Exploring a minibinder against a DUF7673 family protein

The starting design is a 67-residue helical minibinder that lays its second helix across the target, a DUF7673 family protein from an unclassified Pseudomonas. Every structure and binding outcome here is predicted from computer models rather than measured.

Target: MIPYEAKPTPVHKTIVGEKIIAAIRILIRAATTGESDAEPVAAFLLAWHDPIVYGGFSIQDLWGMEESARNAAAILFAWISDNRATPQDLELELVFEAIGARWAN

Starting design: MTNEDLARMNERQLSLALVETQLDIFDIKHLSDSKAARREVARLSRDLARIVGFLKAAIRRREAAEQ

The predicted pose of the binder on its target:
């Protein structure tokens, strides 16, 4: 018998405003194209994505981010507080797995 | 982007192409629900699937070499 592989069920659409889209894009680009200053950004994103695998995020690591990334993180954090949605719910899991592969060994 | 182009890319290049393609899909899905937008998302999704395939193959080759 072919092993059961569940197809992802359609997730109900999560409403994401333009401000949140911009914040997510800023953070993802910083984590994927930045250098040592990208590491705290990646830690922030990966703790949202899968804290079991990647661990939590140290709040003081915000101080290692450039201002645009730090501002975007604050915006996204507030949105996450109000919306119980993960990167998988936003259909961004492949990007976050790529970030994890770059930064988590 | 052609299969030949993707086959020549290293893991870093494939990873960046993956990120940009998925971000483009994300933007379009949230900016428009037109038929043209849905067609573009479908096209980009096919590109994304091909990029993922090449990236997974590159990772497997690296991991096999590390045994």
């Amino acid at each position: 018998m072919i092993p059961y592989e569940a197809k992802p069920t359609p997730v109900h659409k999560t409403i994401v405003g333009e401000k949140i889209i911009a914040a997510i894009r800023i953070l993802i680009r910083a984590a994927t194209t930045g250098e040592s200053d990208a590491e705290p950004v990646a830690a922030f994103l990966l703790a949202w994505h899968d804290p079991i695998v990647y661990g939590g995020f140290s709040i003081q690591d915000l101080w290692g981010m450039e201002e645009s990334a730090r501002n975007a993180a604050a915006i996204l954090f507030a949105w996450i507080s109000d919306n119980r949605a993960t990167p998988q719910d936003l259909e961004l899991e492949l990007v976050f797995e790529a970030i994890g592969a770059r930064w988590a060994n | 982007m052609t299969n030949e182009d993707l086959a020549r890319m290293n893991e870093r290049q494939l990873s960046l192409a993956l990120v940009e393609t998925q971000l483009d899909i994300f933007d379009i899905k949230h900016l428009s629900d037109s038929k043209a937008a849905r067609r573009e998302v479908a096209r980009l999704s096919r590109d994304l699937a091909r990029i993922v395939g090449f990236l997974k193959a590159a990772i497997r080759r690296r991991e096999a070499a590390e045994q």

The binder's second helix runs from Arg12, beside target Thr32, to His30, against target Val16 and Ile21. Its third helix adds Leu48, resting on target Leu94. Each candidate is built from, and compared with, the best design so far.

1. Binder Val19 packs against target Thr32 and Val95, while Val52 grazes target Leu94. Would swapping Val19 to Leu and Val52 to Ile strengthen the grip? Result: No, the predicted grip is far weaker, and no reliable pose emerges. Larger side chains may crowd a close fit, though neither swap is tested alone.

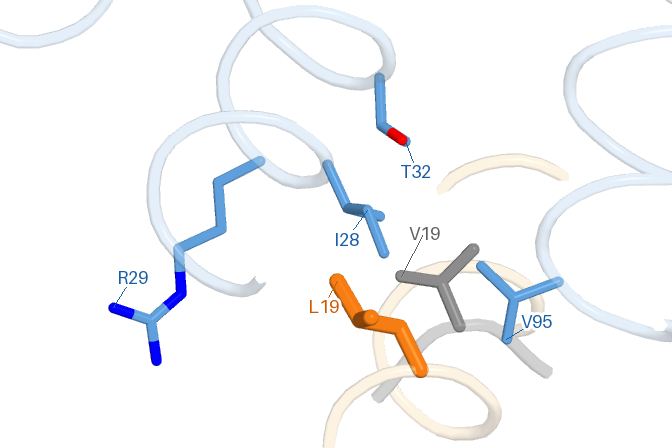
Val19 to Leu near target Ile28, Arg29, Thr32 and Val95, with the old side chain gray, the new one orange and the target blue. Here and below, any dashes link polar atoms that lie close in one sampled model; the description keeps to bonds found in a majority of the models.

2. Binder Gln22 hydrogen-bonds to the backbone of target Glu91, Leu94 and Val95, and Asp24 forms a salt bridge with target Arg25. Is swapping Gln22 to Val and Asp24 to Tyr affinity-enhancing, affinity-reducing or neutral? Result: Affinity-reducing, as modelled. Val22 keeps only packing against target Val95, and Tyr24 finds no lasting partner. Losing the amide's hydrogen bonds is a plausible cause.

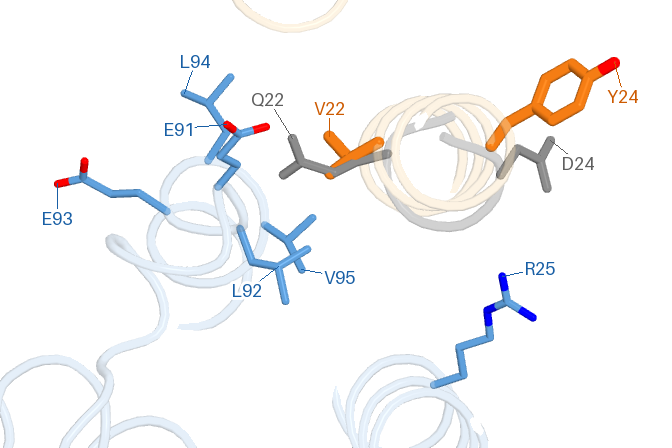
Gln22 to Val and Asp24 to Tyr, with target Arg25 and Glu91 through Val95.

3. Binder Arg12 hydrogen-bonds to the backbone of target Thr32, and Phe26 nestles against target Ile21, Ile24 and Leu92. How does swapping Arg12 to Asn and Phe26 to Leu affect binding? Result: Predicted strength falls sharply. Asn12 bonds to target Arg102 instead, while Leu26 only brushes target Ile21 and Leu90. The lost backbone bond and the underfilled hydrophobic patch could both contribute.

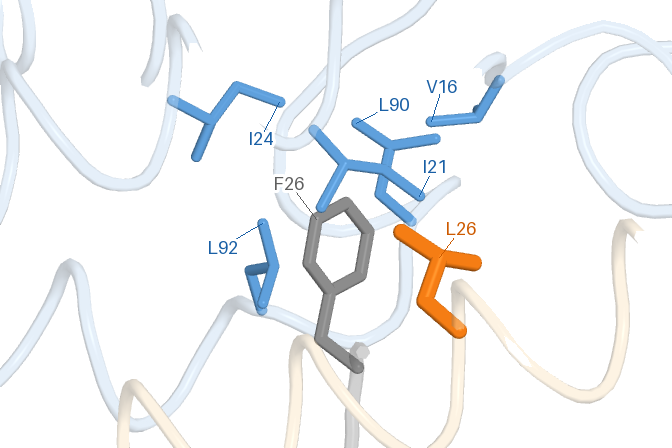
Phe26 to Leu, with target Val16, Ile21, Ile24, Leu90 and Leu92.

4. Binder Arg12 reaches target Thr32 despite lying near the like charge of target Arg102. Does swapping Arg12 to Ile disrupt association? Result: Yes, severely in the prediction, leaving no dependable pose. Arginine's reach and hydrogen bonding probably outweigh any repulsion.

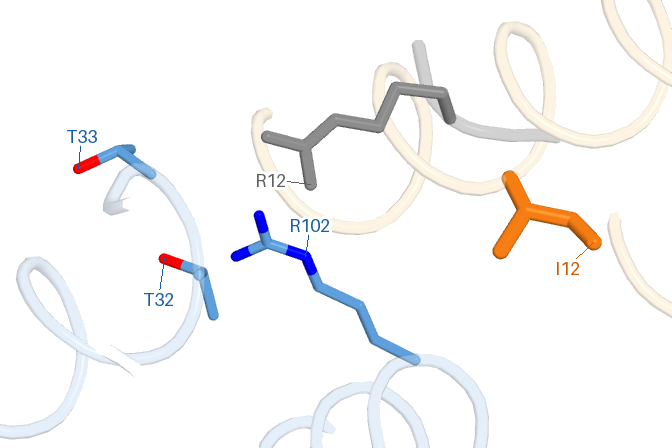
Arg12 to Ile, laid onto the earlier pose, with target Thr32, Thr33 and Arg102.

5. Binder Arg12, Val19 and Phe26 make the contacts above, and Asp27 pairs with target Arg25. Does swapping Arg12 to Tyr, Val19 to Trp, Phe26 to Pro and Asp27 to Ala make a weaker or stronger partner? Result: A far weaker one, the model suggests, with no trustworthy pose. Tryptophan may be too bulky and proline can break a helix, but the causes cannot be separated.

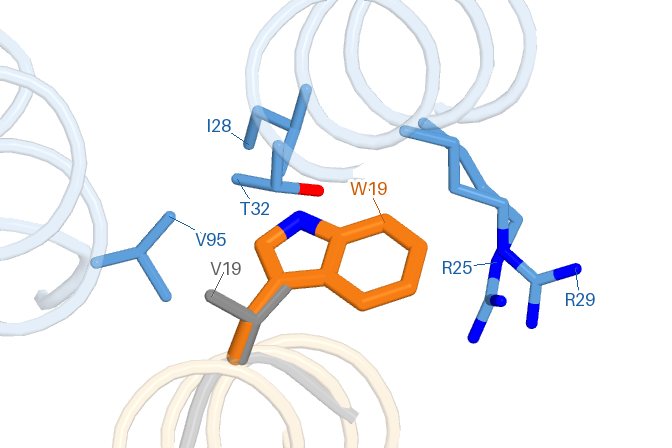
Val19 to Trp, laid onto the earlier pose, with target Arg25, Ile28, Arg29, Thr32 and Val95.

6. Binder Lys29 forms a salt bridge with target Glu91. Does a candidate swapping Lys29 to Glu outperform the best design so far? Result: No, they are predicted to perform alike, and Lys29 stays. Two negative charges now sit together at no evident cost, suggesting that the bridge contributes little.

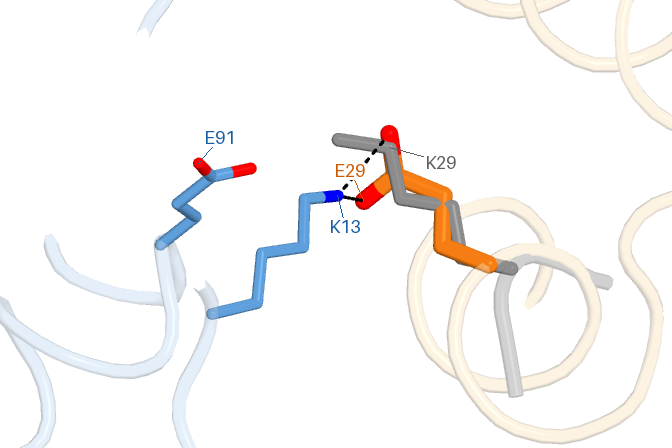
Lys29 to Glu, with target Lys13 and Glu91.

7. Binder Leu16 touches target Thr32, Glu20 pairs with target Arg29, His30 rests on target Val16 and Ile21, and Val52 skims target Leu94. Would swapping Leu16 to Val, Glu20 to Arg, His30 to Met and Val52 to Gln tighten the grip? Result: No, the computed grip is much weaker, and the pose becomes uncertain. Placing arginine opposite target Arg29 is one suspect among several.

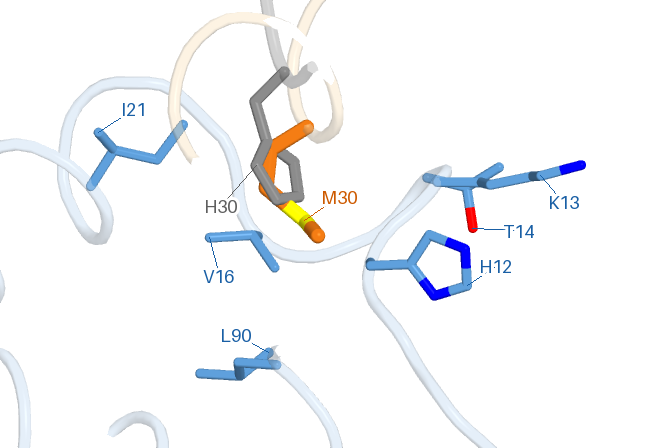
His30 to Met, with target His12, Lys13, Thr14, Val16, Ile21 and Leu90.

8. Binder Asp24 pairs with target Arg25, and His30 lies against target Val16 and Ile21. Is swapping Asp24 to Asn and His30 to Asn affinity-enhancing, affinity-reducing or neutral? Result: Affinity-enhancing in the model, and both swaps carry forward. Asn24 gives up the salt bridge, while Asn30 keeps histidine's packing partners. These contacts do not explain the gain.

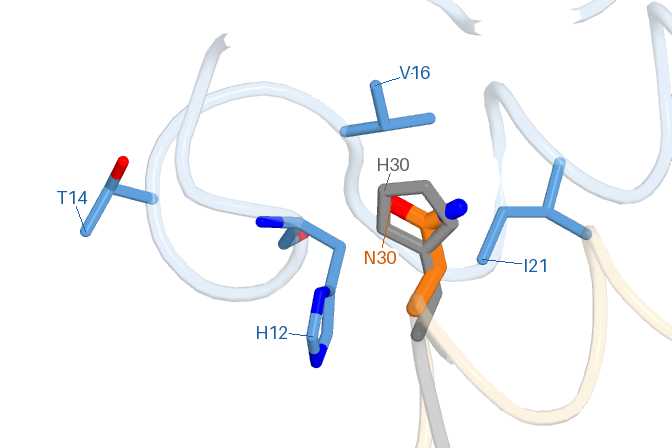
His30 to Asn, with target His12, Thr14, Val16 and Ile21.

9. Binder Leu14, in the second helix, has no steady contact with the target. What does swapping Leu14 to Thr do to binding? Result: Predicted strength drops steeply. Thr14 makes no steady contact either, so the cause may be internal: threonine suits helices less well and could loosen the binder's fold.

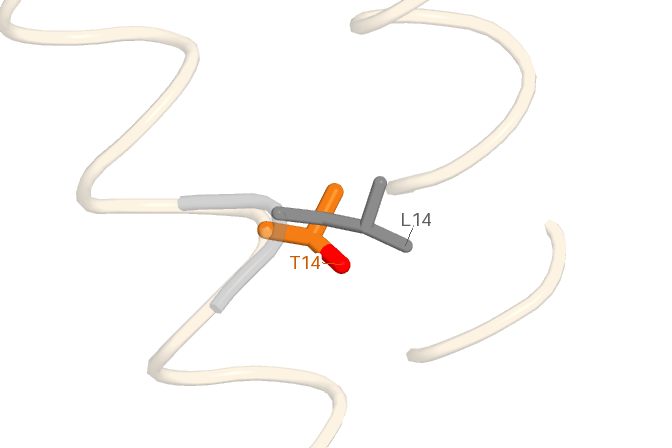
Leu14 to Thr, with no target residue close enough to draw.

10. Binder Asn30 packs against target Val16 and Ile21, and Leu48 against target Leu94. Does swapping Asn30 to Tyr and Leu48 to Phe disrupt association? Result: Yes, the modelled disruption is large. Phe48 keeps its partner, Tyr30 trades target Val16 for Lys13, and binder Arg12 loses its backbone bond. The added bulk may shift the helix.

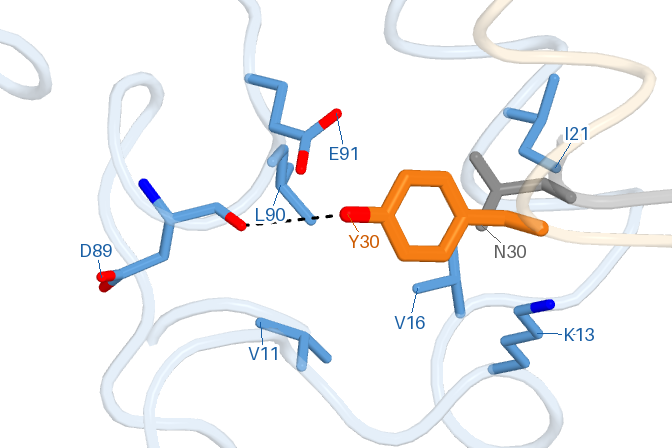
Asn30 to Tyr, with target residues including Lys13, Val16, Ile21 and Leu90.

11. Binder Ser15 lightly touches target Ala98. Does swapping Ser15 to Phe make a weaker or stronger partner? Result: Much weaker, by prediction. The ring meets target Thr32, Ala98 and Arg102, but binder Leu16 loses its hold on target Thr32. Despite its new contacts, the ring probably acts as a wedge.

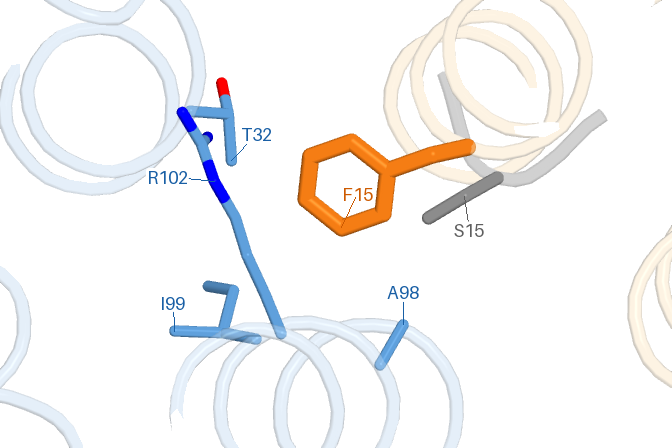
Ser15 to Phe, with target Thr32, Ala98, Ile99 and Arg102.

12. Binder Ile59, in the third helix, has no lasting target contact. Does a candidate swapping Ile59 to Lys outperform the best design so far? Result: No, predicted binding is similar, and Ile59 remains. Binder Phe26 picks up target Leu90, but Lys59 stays unengaged, which may explain the indifference.

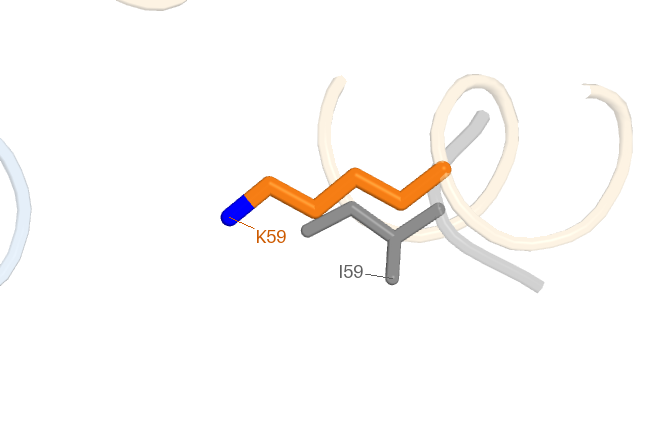
Ile59 to Lys, with no target residue near enough to show.

13. Binder Asn30 sits against target Val16 and Ile21. Would swapping Asn30 to Gln strengthen the grip? Result: Yes, predicted binding strengthens, and the swap is kept. Gln30 hydrogen-bonds to the backbone of target Thr14 and Val16 and packs against target Ile15 and Ile21. One extra methylene apparently brings the amide within reach of this loop. Binder Leu18, Leu55 and Lys56 also gain contact with target Tyr4.

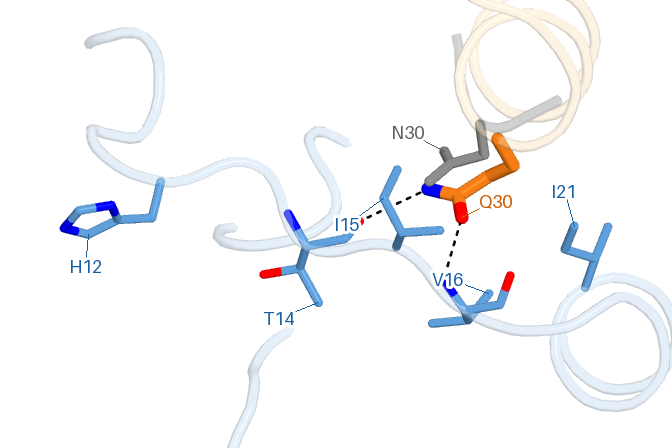
Asn30 to Gln, with target His12, Thr14, Ile15, Val16 and Ile21.

14. Binder Asp5, in the first helix, has no steady target partner. Is swapping Asp5 to Glu affinity-enhancing, affinity-reducing or neutral? Result: Neutral, as computed, so Asp5 stays. Glu5 keeps the charge and also lacks a partner, so little seems to change.

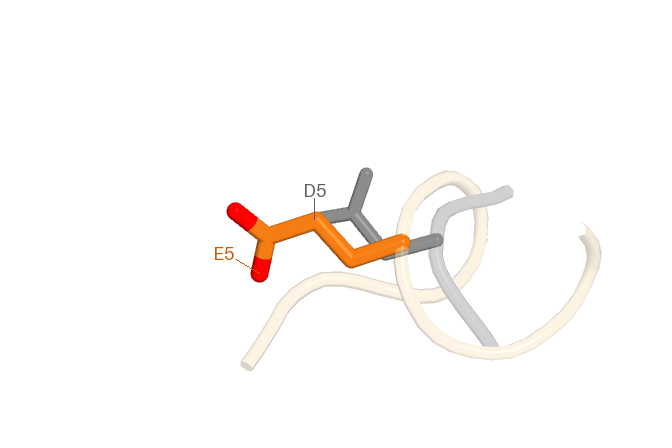
Asp5 to Glu, with no target residue close enough to draw.

15. Binder Leu16 touches target Thr32, Asp27 pairs with target Arg25, Gln30 holds the target loop, and Leu55 meets target Tyr4. How does swapping Leu16 to Phe, Asp27 to Gly, Gln30 to Asn and Leu55 to Glu affect binding? Result: Predicted strength decreases greatly. Phe16 shifts to target Thr33, Gly27 loses the salt bridge, Asn30 loses the loop's hydrogen bonds, and Glu55 leaves target Tyr4. Undoing the previous gain probably accounts for part of the loss.

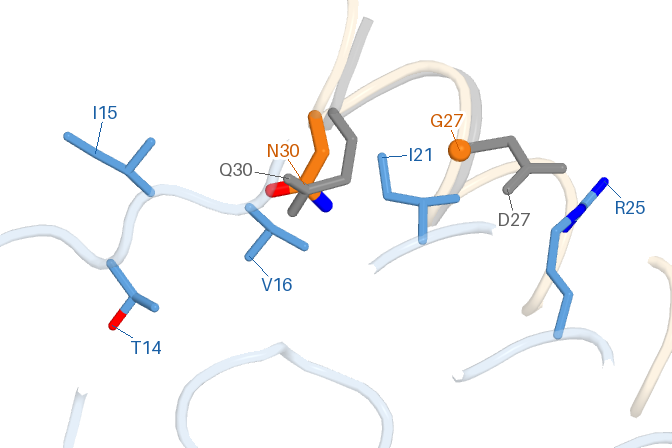
Gln30 to Asn and Asp27 to Gly, with target Thr14, Ile15, Val16, Ile21 and Arg25.

16. Binder Asp27 pairs with target Arg25 and Leu31 packs against target Ile21, while Ala57 and Arg61 have no steady partners. Does swapping Asp27 to Thr, Leu31 to Ile, Ala57 to Glu and Arg61 to Ala disrupt association? Result: No, association is predicted to improve, and all four carry forward. Thr27 hydrogen-bonds to target Arg25, Ile31 only grazes target Ile21, and the other two remain unengaged. The contacts offer no clear explanation, and no single swap can be credited.

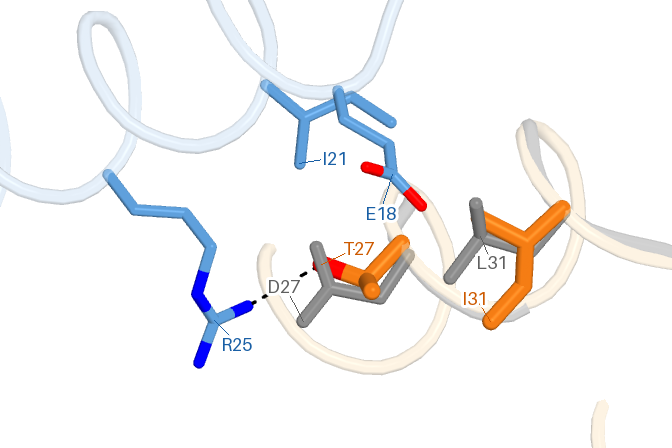
Asp27 to Thr and Leu31 to Ile, with target Glu18, Ile21 and Arg25.

17. Binder Leu16 rests on target Thr32, and Gln22 bonds to the backbone of target Glu91, Leu94 and Val95. Does swapping Leu16 to Ile and Gln22 to Phe make a weaker or stronger partner? Result: Far weaker, the model indicates. Ile16 loses contact, and Phe22 packs against target Leu92 and Val95 without hydrogen bonds. Binder Leu18 also leaves target Leu94 and Val95. As with valine, hydrophobic packing seems a poor substitute for the amide at position 22, although neither swap is isolated.

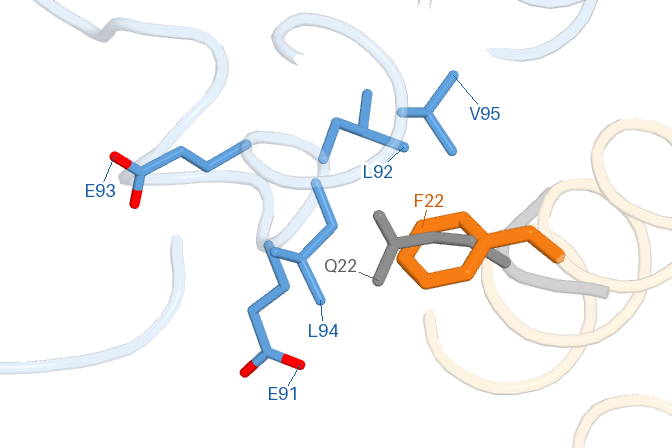
Gln22 to Phe, with target Glu91 through Val95.

The overall best is candidate 16, predicted to bind far better than the start, with a confidently modelled interface. It carries Asn24, Thr27, Gln30, Ile31, Glu57 and Ala61.

Final design: MTNEDLARMNERQLSLALVETQLNIFTIKQISDSKAARREVARLSRDLARIVGFLKEAIRAREAAEQ

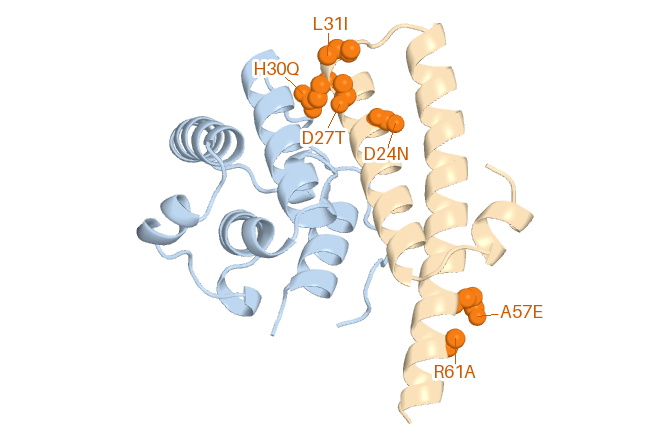
The final complex, with the target pale blue, the binder pale orange and side chains that differ from the start as orange spheres.

The predictions favor long polar side chains that reach the target's backbone: binder Arg12 to target Thr32, Gln22 to target Glu91, Leu94 and Val95, and Gln30 to target Thr14 and Val16. Single swaps support Arg12 and Gln30, while the case for Gln22 rests on paired swaps. Around these, the best model uses closely fitted hydrophobic groups: binder Leu16, Leu18, Val19 and Leu23 along the helix, aromatic Phe26 against target Ile21, Ile24, Leu90 and Leu92, and the third helix against target Leu94 and Tyr4.

Salt bridges appear more negotiable at binder positions 24, 27 and 29, although every improved design retains Glu20 opposite target Arg29. The predictions favor keeping binder position 15 small and preserving Leu14, even without a steady target contact. They also caution, less conclusively, against extra bulk at position 19 and against replacing either backbone-binding glutamine with a hydrophobic or aromatic side chain.